# Substitutions in a nanobody against a Sphingobium DUF6894 protein

The target was a DUF6894 domain-containing protein from an unclassified Sphingobium.

Target sequence: MARYYFHVRDRSGISLDPEGVLLPDFAAARDYAIAGARSLICEEISRGVLDLGGSIQIADEHGQTIFILSFDEAVSHPED

Starting nanobody, numbered sequentially rather than by an antibody scheme: QVQLVETGGGLVQAGGSLRLSCVASGGTSGIQVMGWFRQAPGKERDFVAGILTINDNTYYQDSVKGRFTISRDNAKNTVYLQMNSLKPEDTAVYYCKATVPRRSGGSYFYGVWGRGTLVTVSS

Co-folded model of the target and the binder:
Amino acid sequence: MARYYFHVRDRSGISLDPEGVLLPDFAAARDYAIAGARSLICEEISRGVLDLGGSIQIADEHGQTIFILSFDEAVSHPED
Amino acid sequence: QVQLVETGGGLVQAGGSLRLSCVASGGTSGIQVMGWFRQAPGKERDFVAGILTINDNTYYQDSVKGRFTISRDNAKNTVYLQMNSLKPEDTAVYYCKATVPRRSGGSYFYGVWGRGTLVTVSS
């Protein structure tokens, strides 16, 4: 179990996650980021826009970016 | 905006059971993780259990594993904590937490907390 941080990059720049989330492992952190990206994309679509150029940067407790998930990868995930 | 309300706390003897409920309302479709934390008198708020909304994967603090079970209903706006084999050391205020994505405020993933419900376990 570790704390993971989910920083969001979009056309406005990067929005830092100041709190983080306790998750069991990295696989859970990636699943969390996929769900989050899909939720943000759905919110954009409901407002009549779509920008898949965004991404979520997963960082560890030391601030090290350990994975970057693009929004378009979140909707192309094989488990869909 | 998301609001969380906990219910089900109370006084119980050691070895007993309680079931806590947390009802989420407002814009709940974006909730990514729901979970329970607890704060004993004079201590920091500690993680108890969590559930991922994408796949219902559950995870627990080691001290409650095998005794507590987190679950969610099919509507996905209520989370439960079934607490079995309760001990006096489980006495705390139990808080529900939800992580919610949004674009405003400089953060897309932030926590929302309930008001808490008191659980007292007597010996």

All structures, and all effects on binding, were computed rather than measured.

## CDR2 and the target's L22–P24 stretch

The first variant carried Y59→V in the nanobody's CDR2. The tyrosine had rested against target residues M1, L22, L23 and P24 and hydrogen-bonded to the L22 backbone. The substitution was predicted to weaken binding greatly, so the starting design remained the template. No reliable binding mode emerged, but valine probably could not span this patch.

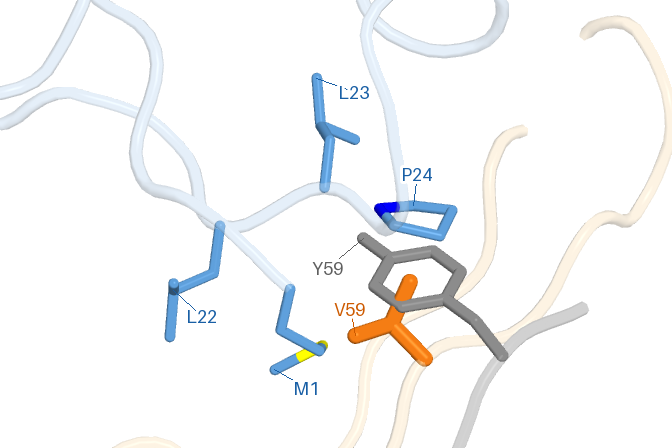
Y59→V beside target M1, L22, L23 and P24, with the old side chain gray, the new one orange and target residues blue. In every panel, a dashed line is a polar contact in that particular model; the description keeps to bonds found in a majority of the models.

Y59→D put an acid against the same four target residues. This variant ranked far worse than the template and could not be placed with confidence. A short, charged side chain was presumably a poor partner for a largely nonpolar surface.

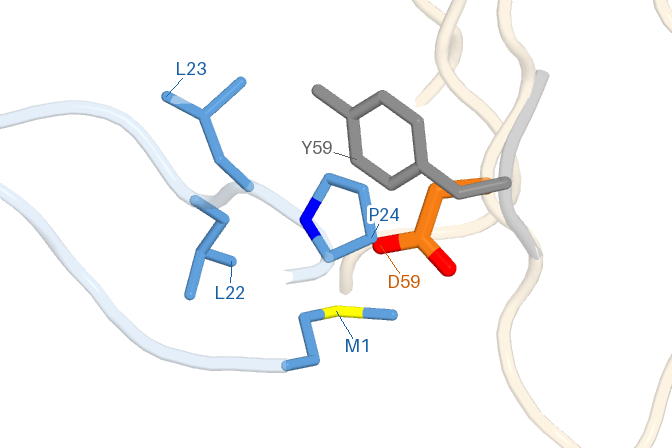
Y59→D laid onto the template's pose, near target M1 and L22–P24.

Y59→G removed the side chain from that patch altogether. The variant was expected to be a much weaker binder, and its pose was uncertain. Since glycine adds neither bulk nor charge, losing the tyrosine itself seemed to be the problem.

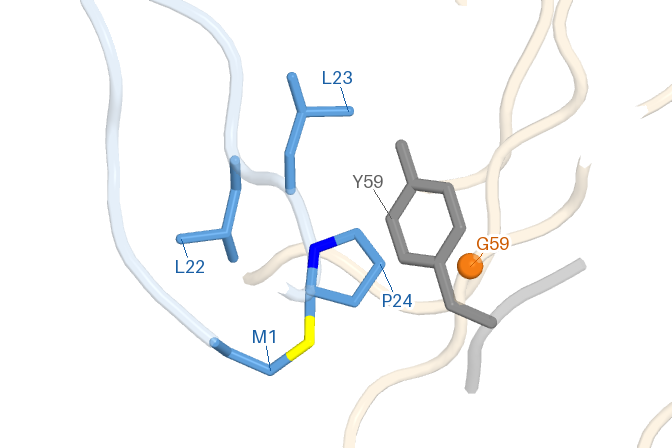
Y59→G with target M1 and L22–P24.

## Around the target's Y32 helix and nearby loops

In CDR3, T99→P replaced a threonine lying against target Y32. It was predicted to be strongly deleterious. No dependable complex was obtained; proline, which restricts the backbone and lacks an amide hydrogen, may have distorted the loop.

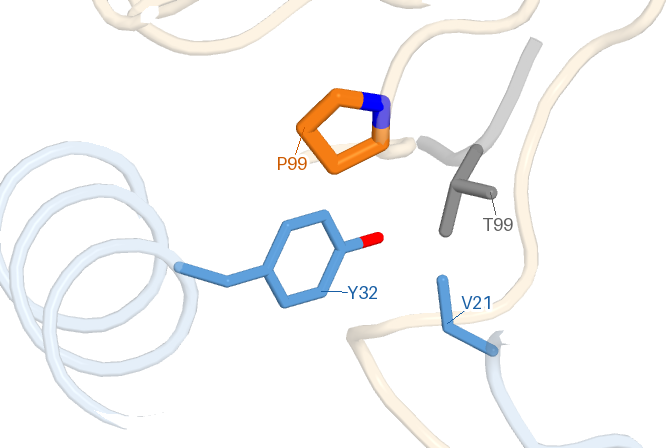
T99→P near target V21 and Y32.

Y110→R changed a CDR3 residue that only grazed target E19. The variant ranked about level with the template, which was kept. Arginine also just brushed E19, so the opposite charges apparently found no useful pairing.

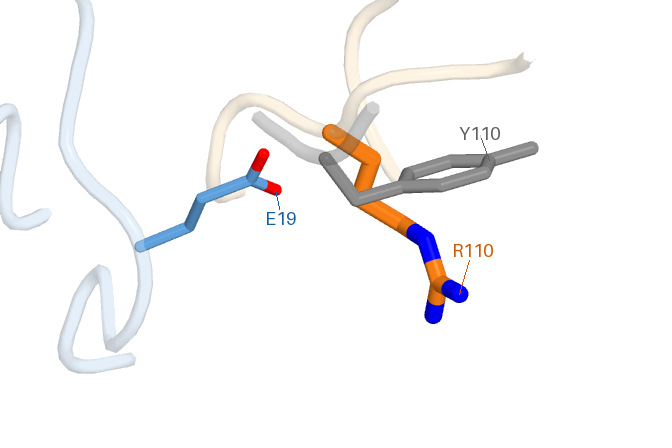
Y110→R near target E19.

L52→A shortened a CDR2 leucine that touched A28 on the target's helix. This was expected to reduce affinity sharply. The pose was unresolved, though alanine plausibly fell short of the helix or gave CDR2 less support.

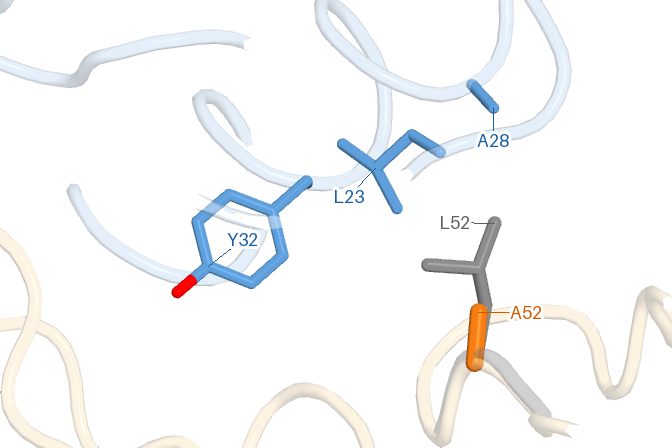
L52→A laid onto the template's pose, with target L23, A28 and Y32.

Another variant combined I54→L with Y108→F. Nanobody I54 had skimmed target D31 and A35, while Y108 lay against target V8, S15 and L40 and hydrogen-bonded to D10. The pair was predicted to be neutral and was not kept. L54 settled against D31, and F108 retained V8 and L40 but lost D10 and S15. A gain may have offset a loss, or neither substitution mattered much.

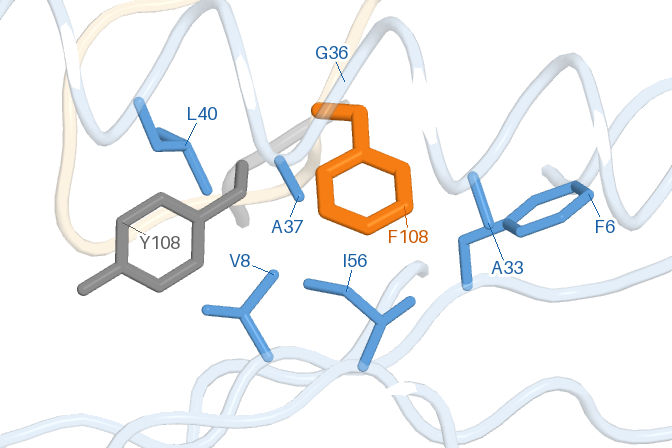
Y108→F with target residues including F6, V8 and L40.

F109→V removed a CDR3 ring nestled among target F6, V8, Y32, G36 and I56. The variant ranked worse and gave no trustworthy pose. Valine was probably too small to fill this hydrophobic pocket from position 109.

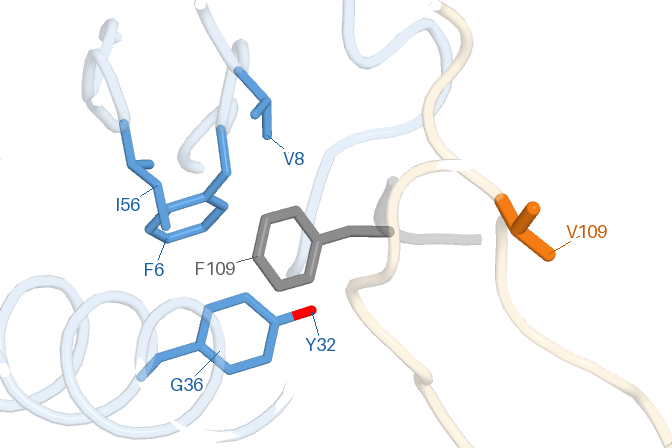
F109→V laid onto the template's pose, among target F6, V8, Y32, G36 and I56.

Y59→L again altered the tyrosine covering target M1 and L22–P24. Binding was predicted to weaken greatly, and the complex could not be modelled reliably. Hydrophobicity alone thus seemed insufficient: leucine, like valine, aspartate and glycine, lacked both the flat ring and its hydroxyl.

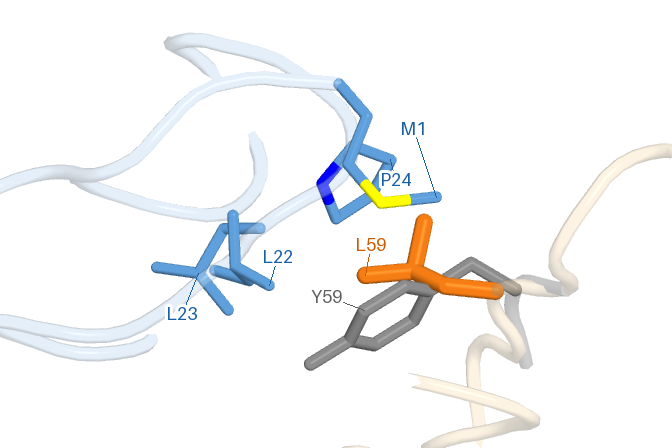
Y59→L laid onto the template's pose, beside target M1 and L22–P24.

## CDR3 and the surface around target F6 and V8

P101→I replaced a CDR3 proline in glancing contact with target S39 and L40. It was expected to enhance affinity, and the variant became the template. I101 reached target F6, Y32, G36 and L40, probably burying more nonpolar surface than proline had.

The surroundings shifted too. Nanobody F109, which had occupied much of that pocket, no longer held a steady contact, while Y110 met target V8 and bonded to the S15 backbone. Nanobody L52 lost target A28, suggesting that this contact alone did not explain the L52→A result.

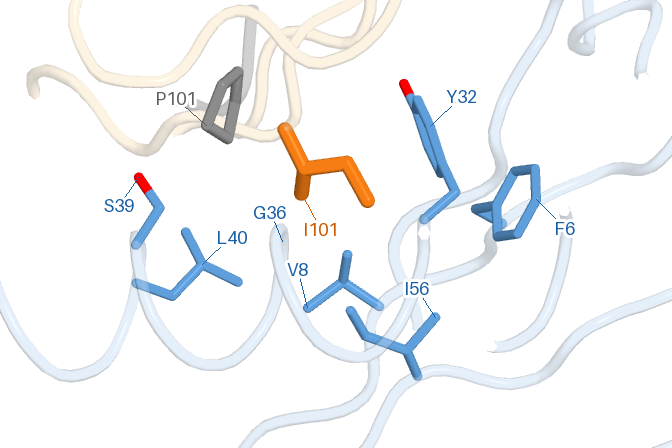
P101→I among target residues including F6, Y32, G36 and L40.

On this template, F109→Y and G111→R were made together, at positions that both lacked a stable target contact. The pair was predicted to be beneficial and was carried forward. Y109 hydrogen-bonded to the target backbone at F6, V8 and S15 and lay against F6, V8 and L16–P18. R111 formed a salt bridge with target D17 and leaned on E19. Elsewhere, nanobody L52 and N55 regained target A28 and D31. The added hydroxyl and positive charge both seemed suited to this acidic region with its accessible backbone, but their contributions could not be separated.

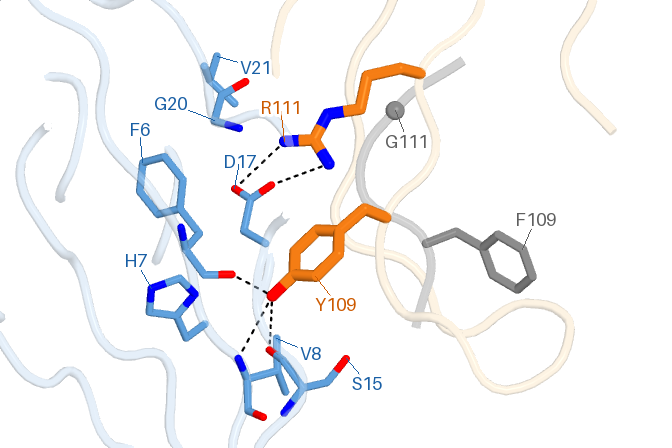
F109→Y and G111→R with target residues including F6, V8, S15 and D17.

## Target Y32 and the acidic loop residues

T99→W introduced a bulky ring where the nanobody's threonine now only brushed target V21 and Y32. The variant ranked far worse. Tryptophan did engage both residues, but nanobody Q32 lost target G36, I101 lost F6, and R102 lost a salt bridge to E43. The ring may have won its local contacts by displacing its neighbors.

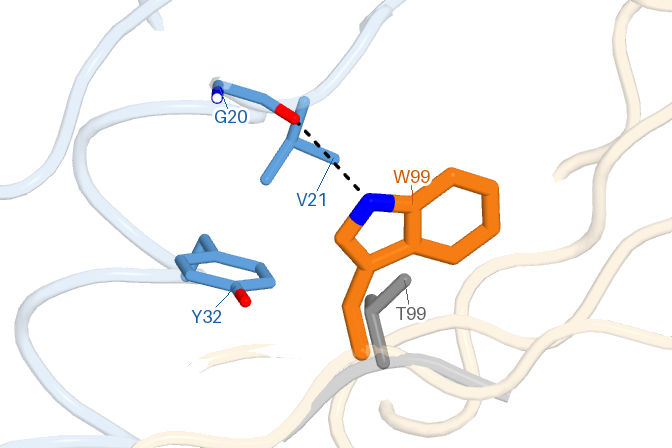
T99→W near target G20, V21 and Y32.

Next door, V100→G removed a side chain in marginal contact with target Y32. It was predicted to strengthen binding and joined the template. The G100 backbone hydrogen-bonded to Y32, and nanobody T99 settled against target V21 and Y32. The nanobody's R103 backbone bonded to target E43, which lost its salt bridge with R102. Glycine's small size and flexibility probably let CDR3 fit the helix more closely.

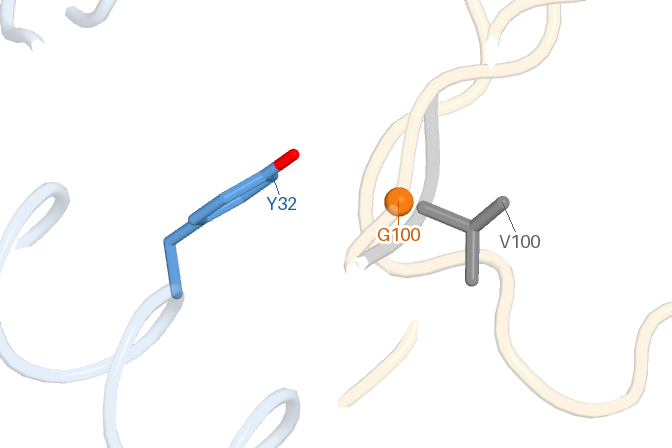
V100→G beside target Y32.

Y108→R exchanged the nanobody tyrosine that touched target V8, D10, S15 and L40 and hydrogen-bonded to D10. The result was expected to be a weaker binder. Arginine formed a salt bridge with D10 and a hydrogen bond to S15, but gave up L40, and nanobody T99 slipped from target V21 and Y32. The new polar bonds apparently did not repay the lost packing.

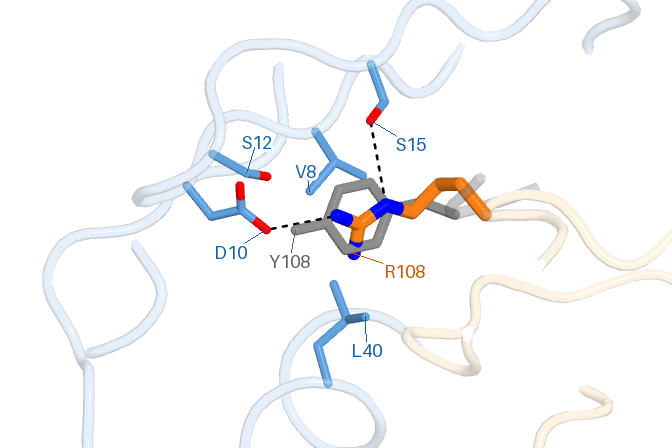
Y108→R with target V8, D10, S12, S15 and L40.

In CDR1, V33→Q altered a valine resting on target Y32. This substitution was predicted to be deleterious. Glutamine still touched Y32, but nanobody T99 traded its packing against target V21 and Y32 for a hydrogen bond to Y32, and Y59 lost its packing against target L22. The longer, polar side chain may have disturbed a snug fit.

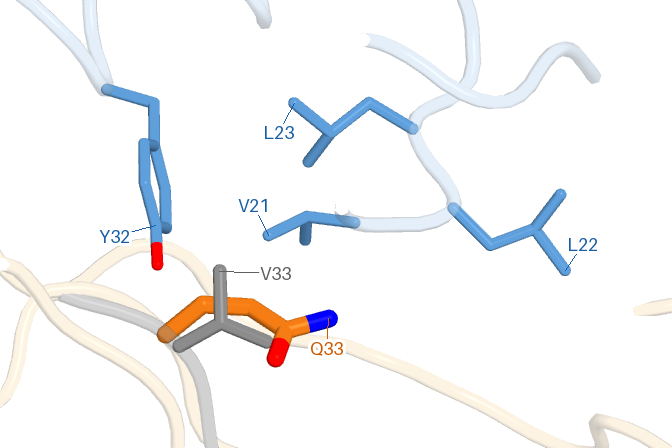
V33→Q near target V21, L22, L23 and Y32.

R111→W replaced a nanobody arginine that by now formed salt bridges with target D17 and E19 and bonded to the G20 backbone. Affinity was expected to stay about the same, and the template kept arginine. Tryptophan lay against target P18 and E19 and hydrogen-bonded to E19, perhaps compensating for the lost charge pairs.

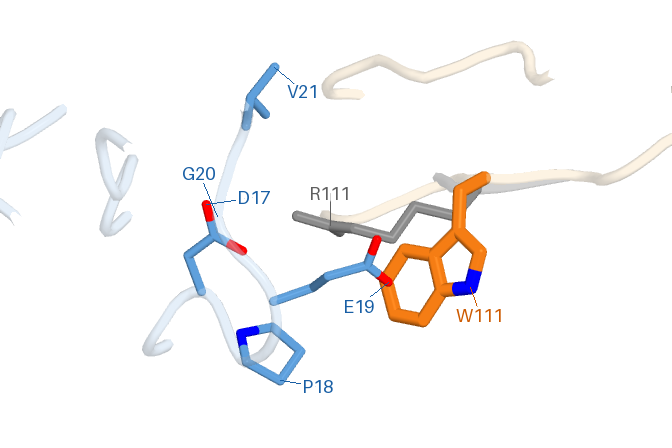
R111→W beside target D17–V21.

## The whole interface

The best design carried V100→G, P101→I, F109→Y and G111→R. It ranked far better than the starting nanobody, and its interface was predicted with confidence.

Final sequence: QVQLVETGGGLVQAGGSLRLSCVASGGTSGIQVMGWFRQAPGKERDFVAGILTINDNTYYQDSVKGRFTISRDNAKNTVYLQMNSLKPEDTAVYYCKATGIRRSGGSYYYRVWGRGTLVTVSS

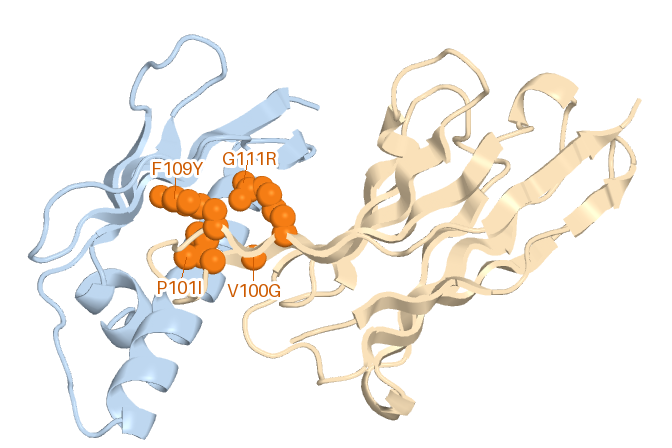
The final complex, with the target pale blue, the nanobody pale orange and side chains that differ from the start as orange spheres.

Against this target, the predictions favored keeping tyrosine at nanobody position 59, over target M1 and L22–P24, and leucine at 52. Around target Y32 they preferred the nanobody's compact V33, T99 and G100, with hydrophobic I101 reaching toward target F6 and L40. They also favored an aromatic ring at nanobody position 108, and Y109 bonding to the target backbone in combination with arginine or tryptophan at 111, beside target E19. Nanobody Q32, F47, N55, K97 and R103 made contacts as well, but were never varied.

The predictions argued against small or aliphatic replacements for nanobody Y59, shortening 52 or 109, proline or tryptophan at 99, glutamine at 33 and arginine at 108. New contacts at a substituted position were not enough by themselves, and had to be weighed against what the neighboring residues lost.